# Changing a nanobody's interface, side chain by side chain

The target is a pyridoxamine 5'-phosphate oxidase N-terminal domain-containing protein from Actinomycetota.

Target sequence: MGIELTQEVSGRLASDHYGWLTTVAKSGQPVPRLIWFYFDGADLTVYSMPKAAKVAHILQRPHVSLNLDSDGNGGGIIVVGGTADVAATDVDCREDEPYWAKYRDDAAEFGLTEAMASYSTRLKITPTRVWTTPTG

Starting nanobody, numbered sequentially along the chain: DVQLVESGGGLVQAGGSLRLSCAASGFMGGVFGTYWGRQAPGKGREWVSGIFDDDDAPAYASSVKGRFTISRDNAKNTLYLQMNNLKPEDTALYYCAKLTLRGRESPPYWGQGTQVTVSS

The predicted pose of the binder on its target:
């Protein structure tokens, strides 16, 4: 069972295109990286390359953190704590209509539409905690 | 301010090899990291290969898989593309690119490119 999110948090998760996903390496080192994600109202979907370190990390240590950008002045902070699972392998993220609707124009602008075929591992992040700092 | 400088292009016979370099200033990581693209005369830009995660996980366009190898030296902030078994259709301006999320700037940042010409 996930947590109930405020309208502000849910709105930011729906609209923001980028988040920093932190996973924990086998050494214990937290490793952040910038990712695309789709929020369906309850869970987040991330697509990854099959052999990326973040996949190996979550298989052994599933607790993750996702943070969005601040407002640039130290406010508007949203950090989501949760767990990550591998939900599918060998899939094409461009066939995930809600996900691709969010990102198809970015991919085209960046010349990366074909590159996204390599992101064939679907991850599911289940939020369990949220930390916020308000804008004002 | 990101600067990308490609080198290593040239004229080569079909079946030959070249090694391209992209020297970068600034951070090379991120969502899609730093990647190689190419543009043949009269054609649009085509993605070739990239290293997109912090673990050097390479990806390749189907047209070059098995022939090209991408690598990265983070200490030198340099991205490499080893191109083997070159074909005339590989003739293009090769450029490296980096996505950035700064403000309203136009991602990606592009280098000037290095010309690769493969003669039959």
């Amino acid at each position: 069972m996930g947590i109930e999110l405020t309208q502000e948090v849910s709105g930011r998760l729906a609209s923001d295109h980028y988040g920093w996903l932190t996973t924990v390496a086998k050494s214990g080192q937290p490793v952040p990286r910038l990712i695309w994600f789709y929020f369906d109202g309850a869970d987040l979907t991330v697509y990854s390359m099959p052999k990326a370190a973040k996949v190996a990390h979550i298989l052994q240590r599933p607790h993750v953190s996702l943070n969005l950008d601040s407002d640039g002045n130290g406010g508007g902070i949203i950090v989501v704590g949760g767990t990550a699972d591998v939900a599918a392998t060998d899939v094409d993220c461009r066939e995930d209509e809600p996900y691709w609707a969010k990102y198809r124009d970015d991919a085209a602008e960046f010349g990366l539409t074909e590159a996204m075929a390599s992101y064939s591992t679907r991850l599911k992040i289940t939020p369990t905690r949220v930390w916020t700092t308000p804008t004002g | 301010d990101v600067q990308l400088v490609e080198s290593g292009g040239g004229l080569v016979q079909a079946g030959g090899s070249l090694r391209l370099s992209c020297a970068a200033s600034g951070f090379m990581g991120g969502v899609f990291g730093t990647y190689w693209g190419r543009q043949a005369p009269g054609k649009g830009r085509e993605w070739v290969s990239g290293i997109f995660d912090d673990d050097d996980a390479p990806a390749y366009a189907s047209s070059v898989k098995g022939r090209f190898t991408i690598s990265r030296d983070n200490a030198k902030n340099t991205l490499y593309l080893q191109m083997n078994n070159l074909k005339p259709e590989d003739t293009a301006l090769y450029y490296c690119a980096k996505l950035t999320l700064r403000g309203r700037e136009s991602p990606p940042y592009w280098g000037q490119g290095t010309q690769v010409t493969v003669s039959s």

All structures and binding effects here are computed, not measured.

## Design 1: Leu101Tyr + Glu105Arg

In the binder's CDR3, Leu101 rests against target Tyr18 and Leu34, while Glu105 has no stable partner. Predicted affinity rises sharply, and this design becomes the reference, the basis for further changes and comparisons.

Tyr101 keeps both contacts, reaches target Trp20 and hydrogen-bonds to target Asp69. Arg105 forms salt bridges with target Asp106 and Glu109. Both the hydroxyl-bearing ring and the charge reversal near acidic residues plausibly help.

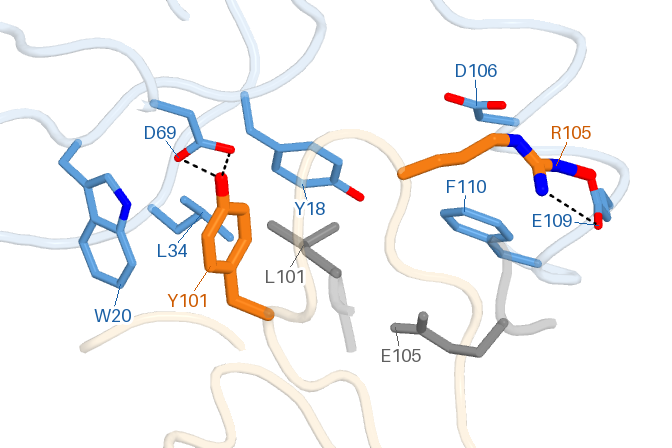
Leu101Tyr + Glu105Arg near target Tyr18, Trp20, Asp69, Asp106 and Glu109, with old side chains gray, new ones orange and target residues blue. Each close-up shows one of several predicted models, with close polar atoms joined by dashes; the text follows the consensus of the predictions, so the two can differ.

## Design 2: Asp54Met + Asp55Tyr + Pro108Ile

In CDR2, Asp54 pairs with target Arg33 and Lys54, and Asp55 touches target Met49 and Ala52. CDR3's Pro108 meets target Phe110. Predicted affinity falls, so the reference stands.

Met54 loses contact, Tyr55 moves to target Val31, Pro32 and Arg33, and Ile108 keeps proline's partner. Losing Asp54's salt bridges may outweigh the new contacts.

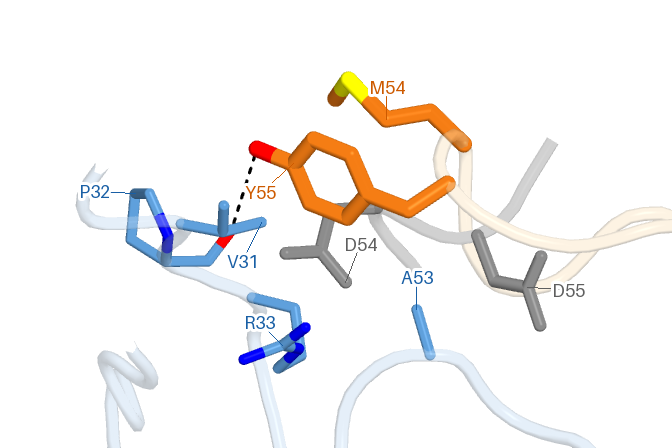
Asp54Met + Asp55Tyr near target Val31, Pro32 and Arg33, with the old binder overlaid on the new pose.

## Design 3: Phe32Arg + Leu99Phe + Tyr101Phe

CDR1's Phe32 shares target Tyr18 and Leu34 with Tyr101, and CDR3's Leu99 touches target Leu112. The design greatly underperforms in silico and is dropped.

Phe99 retains its neighbor, but Arg32 only grazes the target, and Phe101 loses target Trp20 and Asp69. Likely costs are the missing hydroxyl and a charge placed beside a hydrophobic patch.

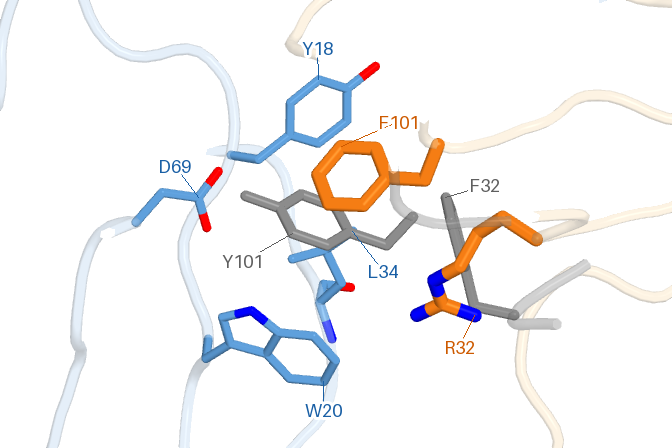
Phe32Arg + Tyr101Phe with target Tyr18, Trp20, Leu34 and Asp69.

## Design 4: Tyr35Phe + Phe52Tyr + Asp54Ile

CDR1's Tyr35 hydrogen-bonds to the backbone of target Phe110, CDR2's Phe52 touches target Leu112 and Ala115, and Asp54 supplies salt bridges. Predicted affinity decreases, and the reference stays.

Tyr52 packs as before, but Phe35 cannot make the hydrogen bond, and Ile54 trades charge pairing for target Val31. Either polar loss could be responsible.

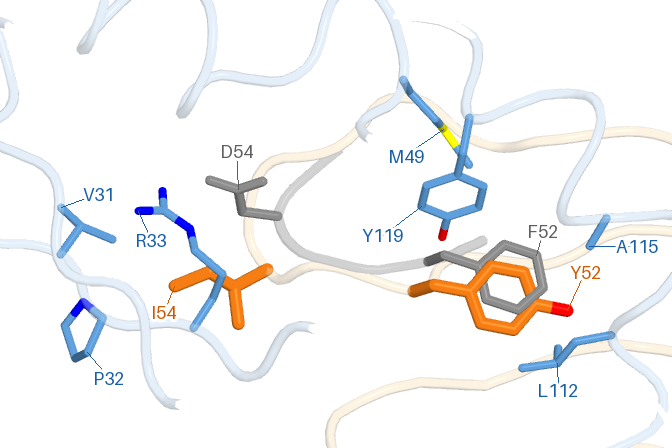
Phe52Tyr + Asp54Ile with target Val31, Arg33, Leu112 and Ala115.

## Design 5: Asp56Gly + Gly103Asn + Pro107Lys

CDR2's Asp56 lacks a partner. In CDR3, Gly103 skims target Tyr18 and Asp69, and Pro107 leans on target Phe110. The changes are predicted to be tolerated, without gain, and are not kept.

None of the new residues holds the target, suggesting that these positions contribute little.

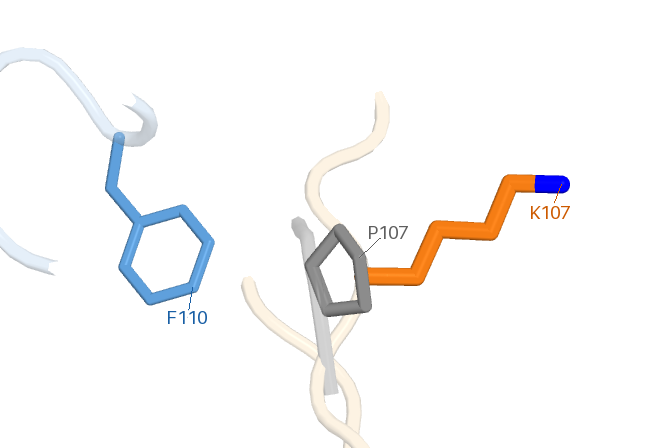
Pro107Lys beside target Phe110.

## Design 6: Phe52Tyr + Ser106Leu

Phe52 lies against target Leu112 and Ala115, while CDR3's Ser106 brushes target Tyr18 and Phe110. The pair is predicted to diminish binding and is set aside.

Leu106 now packs against both rings, and Tyr52 meets target Met49, Leu112 and Tyr119. Binder Arg105 loses a salt bridge and binder Trp110 leaves target Phe110, but the contacts offer no clear explanation.

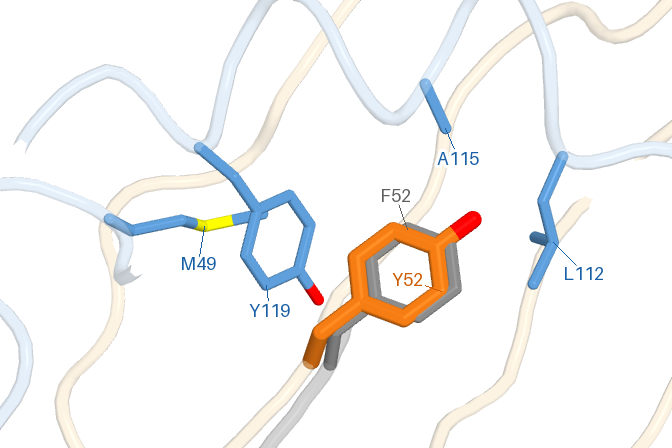
Phe52Tyr among target Met49, Leu112, Ala115 and Tyr119.

## Design 7: Asp53Glu + Leu99Phe + Arg105Ser

CDR2's Asp53 pairs with target Lys54, Leu99 touches target Leu112, and Arg105 bridges to target Asp106 and Glu109. Predicted affinity falls steeply, leaving the reference unchanged.

Phe99 keeps its contact, the longer Glu53 merely brushes target Arg33, and Ser105 disengages. The lost salt bridges may matter, as may the extra bulk at 99.

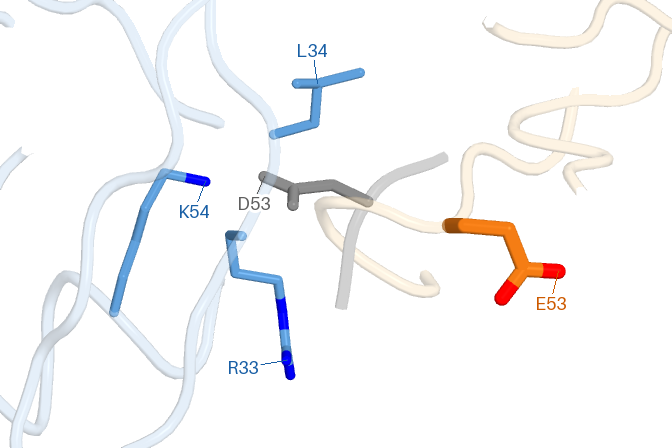
Asp53Glu with target Arg33, Leu34 and Lys54.

## Design 8: Ala59Leu + Tyr101Asn

CDR2's Ala59 lightly touches target Met49 and Ser118, while Tyr101 spans target Tyr18, Trp20, Leu34 and Asp69. This design underperforms in silico and is discarded.

Leu59 gains packing, including target Tyr119. Asn101 preserves the hydrogen bond but loses both aromatic partners, suggesting that tyrosine's ring matters too.

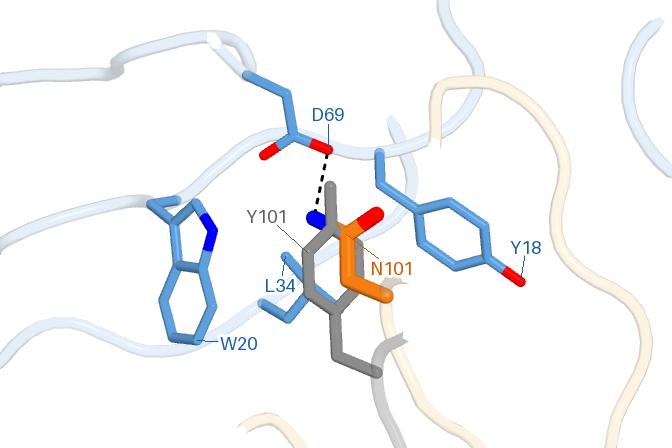
Tyr101Asn with target Tyr18, Trp20, Leu34 and Asp69.

## Design 9: Phe52Pro + Asp53Glu + Gly103Ala

Phe52 covers target Leu112 and Ala115, Asp53 pairs with target Lys54, and Gly103 makes only glancing contact. The combination is predicted to be severely damaging and is not retained.

Pro52 touches only target Met49, while Glu53 and Ala103 find no partners. Proline removes an aromatic surface and may also distort CDR2.

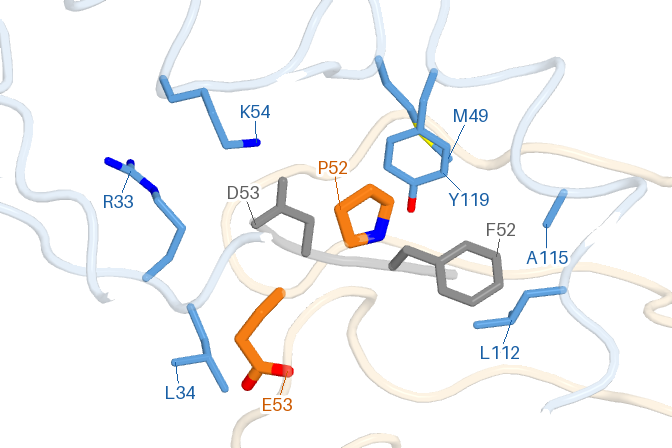
Phe52Pro + Asp53Glu with target Met49, Lys54, Leu112 and Ala115.

## Design 10: Leu99Ser + Tyr101Asp + Arg105Trp

Leu99 meets target Leu112, Tyr101 occupies the patch around target Trp20, and Arg105 pairs with target acids. Predicted affinity decreases sharply, and the reference holds.

Ser99 and Asp101 disengage, while Trp105 touches target Asp106 without a complementary charge. Beyond the lost packing, Asp101 is probably repelled by target Asp69.

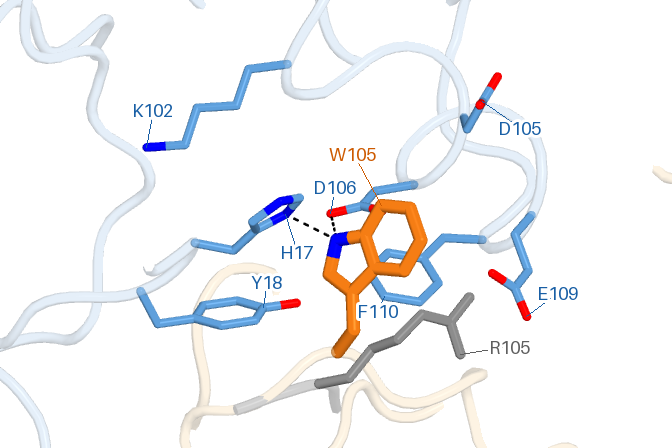
Arg105Trp near target Asp106, Glu109 and Phe110.

## Design 11: Gly30Val + Ala57Val + Ser106Leu

CDR1's Gly30 has no lasting contact, CDR2's Ala57 grazes target Met49, and Ser106 skims target Tyr18 and Phe110. The design outperforms the reference in silico and replaces it.

Val30 reaches target Trp20, Val57 meets target Met49 and Lys51, and Leu106 packs against both rings. Filling loose spaces with hydrophobic groups apparently outweighs the loss of binder Arg105's salt bridges. Leu106 also appears in design 6, which suggests, without proving, that Tyr52 is the liability there.

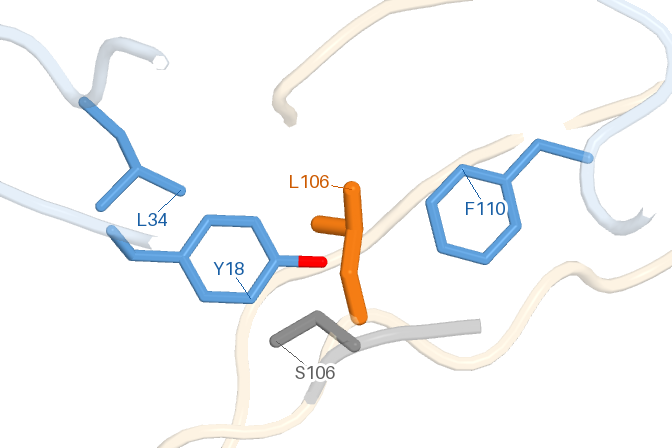
Ser106Leu with target Tyr18, Leu34 and Phe110.

## Design 12: Phe32Asp + Asp53Met + Tyr101Leu

Phe32 now touches target Leu34, Asp53 engages target Met49, Ala52 and Lys54, and Tyr101 still bonds to target Asp69. These changes are predicted to diminish binding greatly and are dropped.

Asp32 and Met53 scarcely reach the target, and Leu101 retains only target Trp20 and Leu34. The losses in packing and polar bonding probably compound.

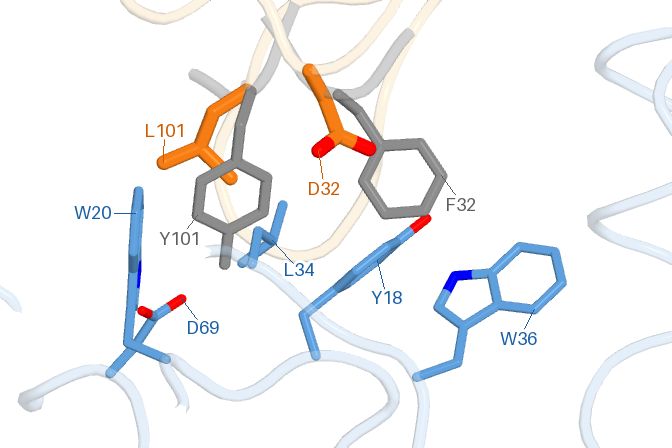
Phe32Asp + Tyr101Leu with target Tyr18, Trp20, Leu34 and Asp69.

## Design 13: Asp53Arg + Leu99Ile + Tyr101Arg

Asp53 pairs with target Lys54, Leu99 touches target Phe110 and Leu112, and Tyr101 sits against target Tyr18, Trp20 and Leu34. Predicted affinity falls far below that of the reference, which remains.

Ile99 preserves its contacts. Arg101 gains a salt bridge to target Asp69 but gives up the ring's packing, seemingly a poor trade. Arg53 brings a possibly repulsive charge near target Arg33.

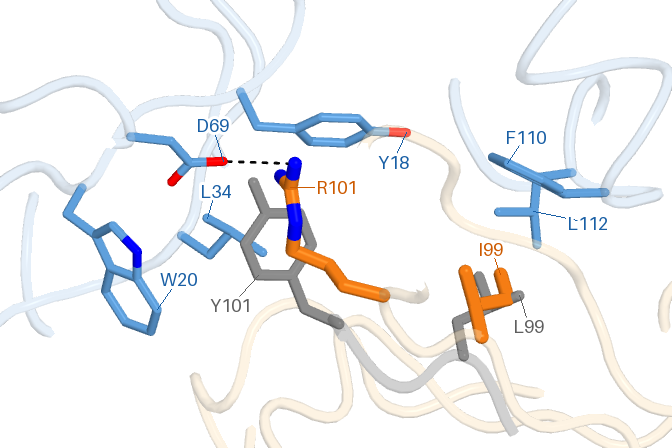
Leu99Ile + Tyr101Arg with target Trp20, Asp69, Phe110 and Leu112.

## Design 14: Phe32Val + Asp56Gly + Pro58Ile

Phe32 rests on target Leu34, Asp56 is unengaged, and CDR2's Pro58 brushes target Met49. Predicted affinity increases, making this the reference.

Val32 only grazes target Leu34, and neither Gly56 nor Ile58 makes steady contact. Elsewhere, binder Asp55 gains target Ala53 and binder Pro108 gains target Glu109, while other packing disappears. The contacts do not explain the gain, which might reflect altered loop shape.

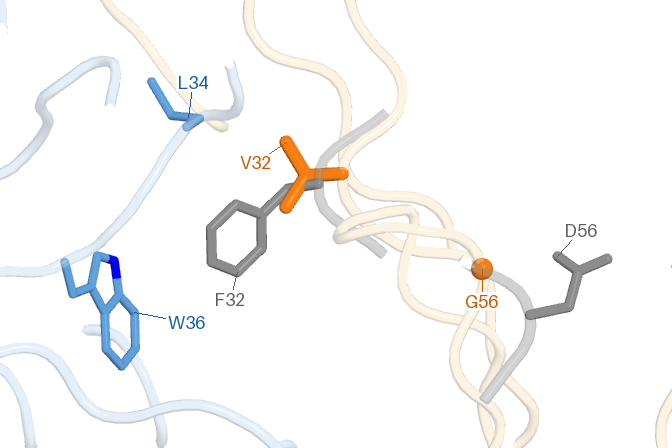
Phe32Val + Asp56Gly with target Leu34 and Trp36.

## Design 15: Asp53Gly + Arg102Thr + Pro108Ala

Asp53 now lacks a stable partner, as does CDR3's Arg102, while Pro108 touches target Glu109 and Phe110. Predicted affinity is essentially unchanged, and the reference stays.

Gly53 and Thr102 remain unengaged, and Ala108 just reaches target Phe110. Asp53 therefore seems dispensable in this setting.

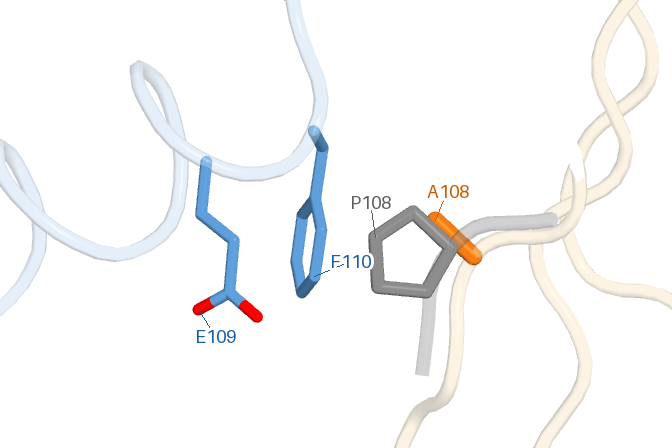
Pro108Ala beside target Glu109 and Phe110.

## Design 16: Val31Thr + Pro107Arg + Pro108Ala

CDR1's Val31 and CDR3's Pro107 make no lasting contact, whereas Pro108 meets target Glu109 and Phe110. The changes are predicted to be tolerated but bring no advantage, so they are not adopted.

Thr31 and Arg107 stay free, and Ala108 packs against target Phe110, suggesting that a small side chain suffices there.

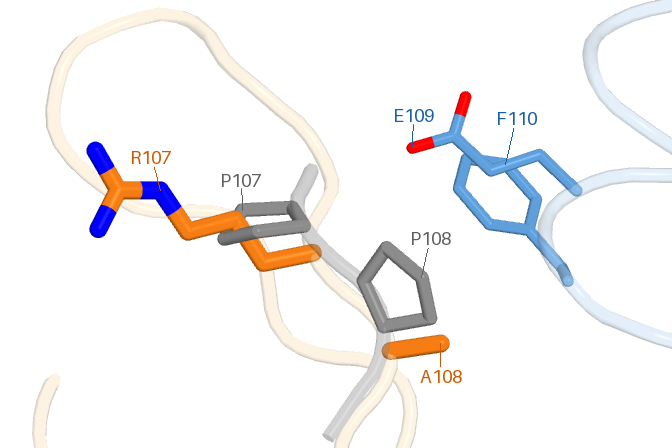
Pro107Arg + Pro108Ala with target Glu109 and Phe110.

## The final design and what the predictions favor

Design 14 is the best overall, with predicted affinity far above that of the start. It carries Gly30Val + Phe32Val + Asp56Gly + Ala57Val + Pro58Ile + Leu101Tyr + Glu105Arg + Ser106Leu.

Final sequence: DVQLVESGGGLVQAGGSLRLSCAASGFMGVVVGTYWGRQAPGKGREWVSGIFDDDGVIAYASSVKGRFTISRDNAKNTLYLQMNNLKPEDTALYYCAKLTYRGRRLPPYWGQGTQVTVSS

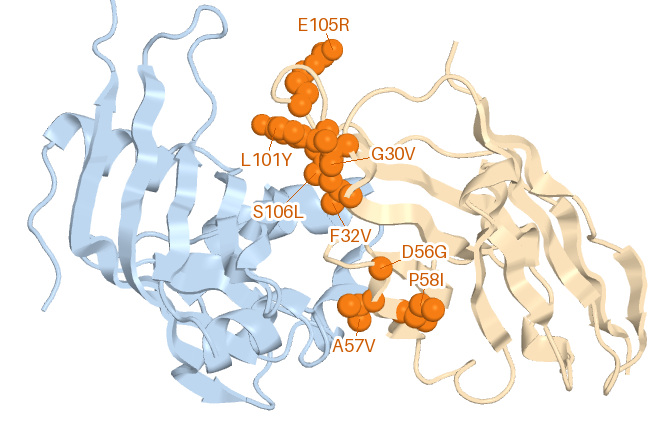
The final complex, with the target pale blue, the binder pale orange and changed side chains as orange spheres.

Because changes come in groups, preferences at single positions are inferences. The predictions most consistently favor tyrosine at binder position 101, its ring against target Tyr18, Trp20 and Leu34 and its hydroxyl bonded to target Asp69. Around target Phe110 and Leu112, they favor hydrophobic packing from binder Trp47, Phe52, Leu99 and Leu106, plus Tyr35's hydrogen bond to the target backbone. Valines at binder positions 30 and 57 extend the packing to target Trp20 and Met49, and an acid at binder position 54 complements target Arg33 and Lys54.

Designs fare worse in silico when they replace Tyr101 or Phe52, make position 54 hydrophobic, or put a charge at 32 or phenylalanine at 99. Binder positions 31, 102 and 107 appear freer to vary.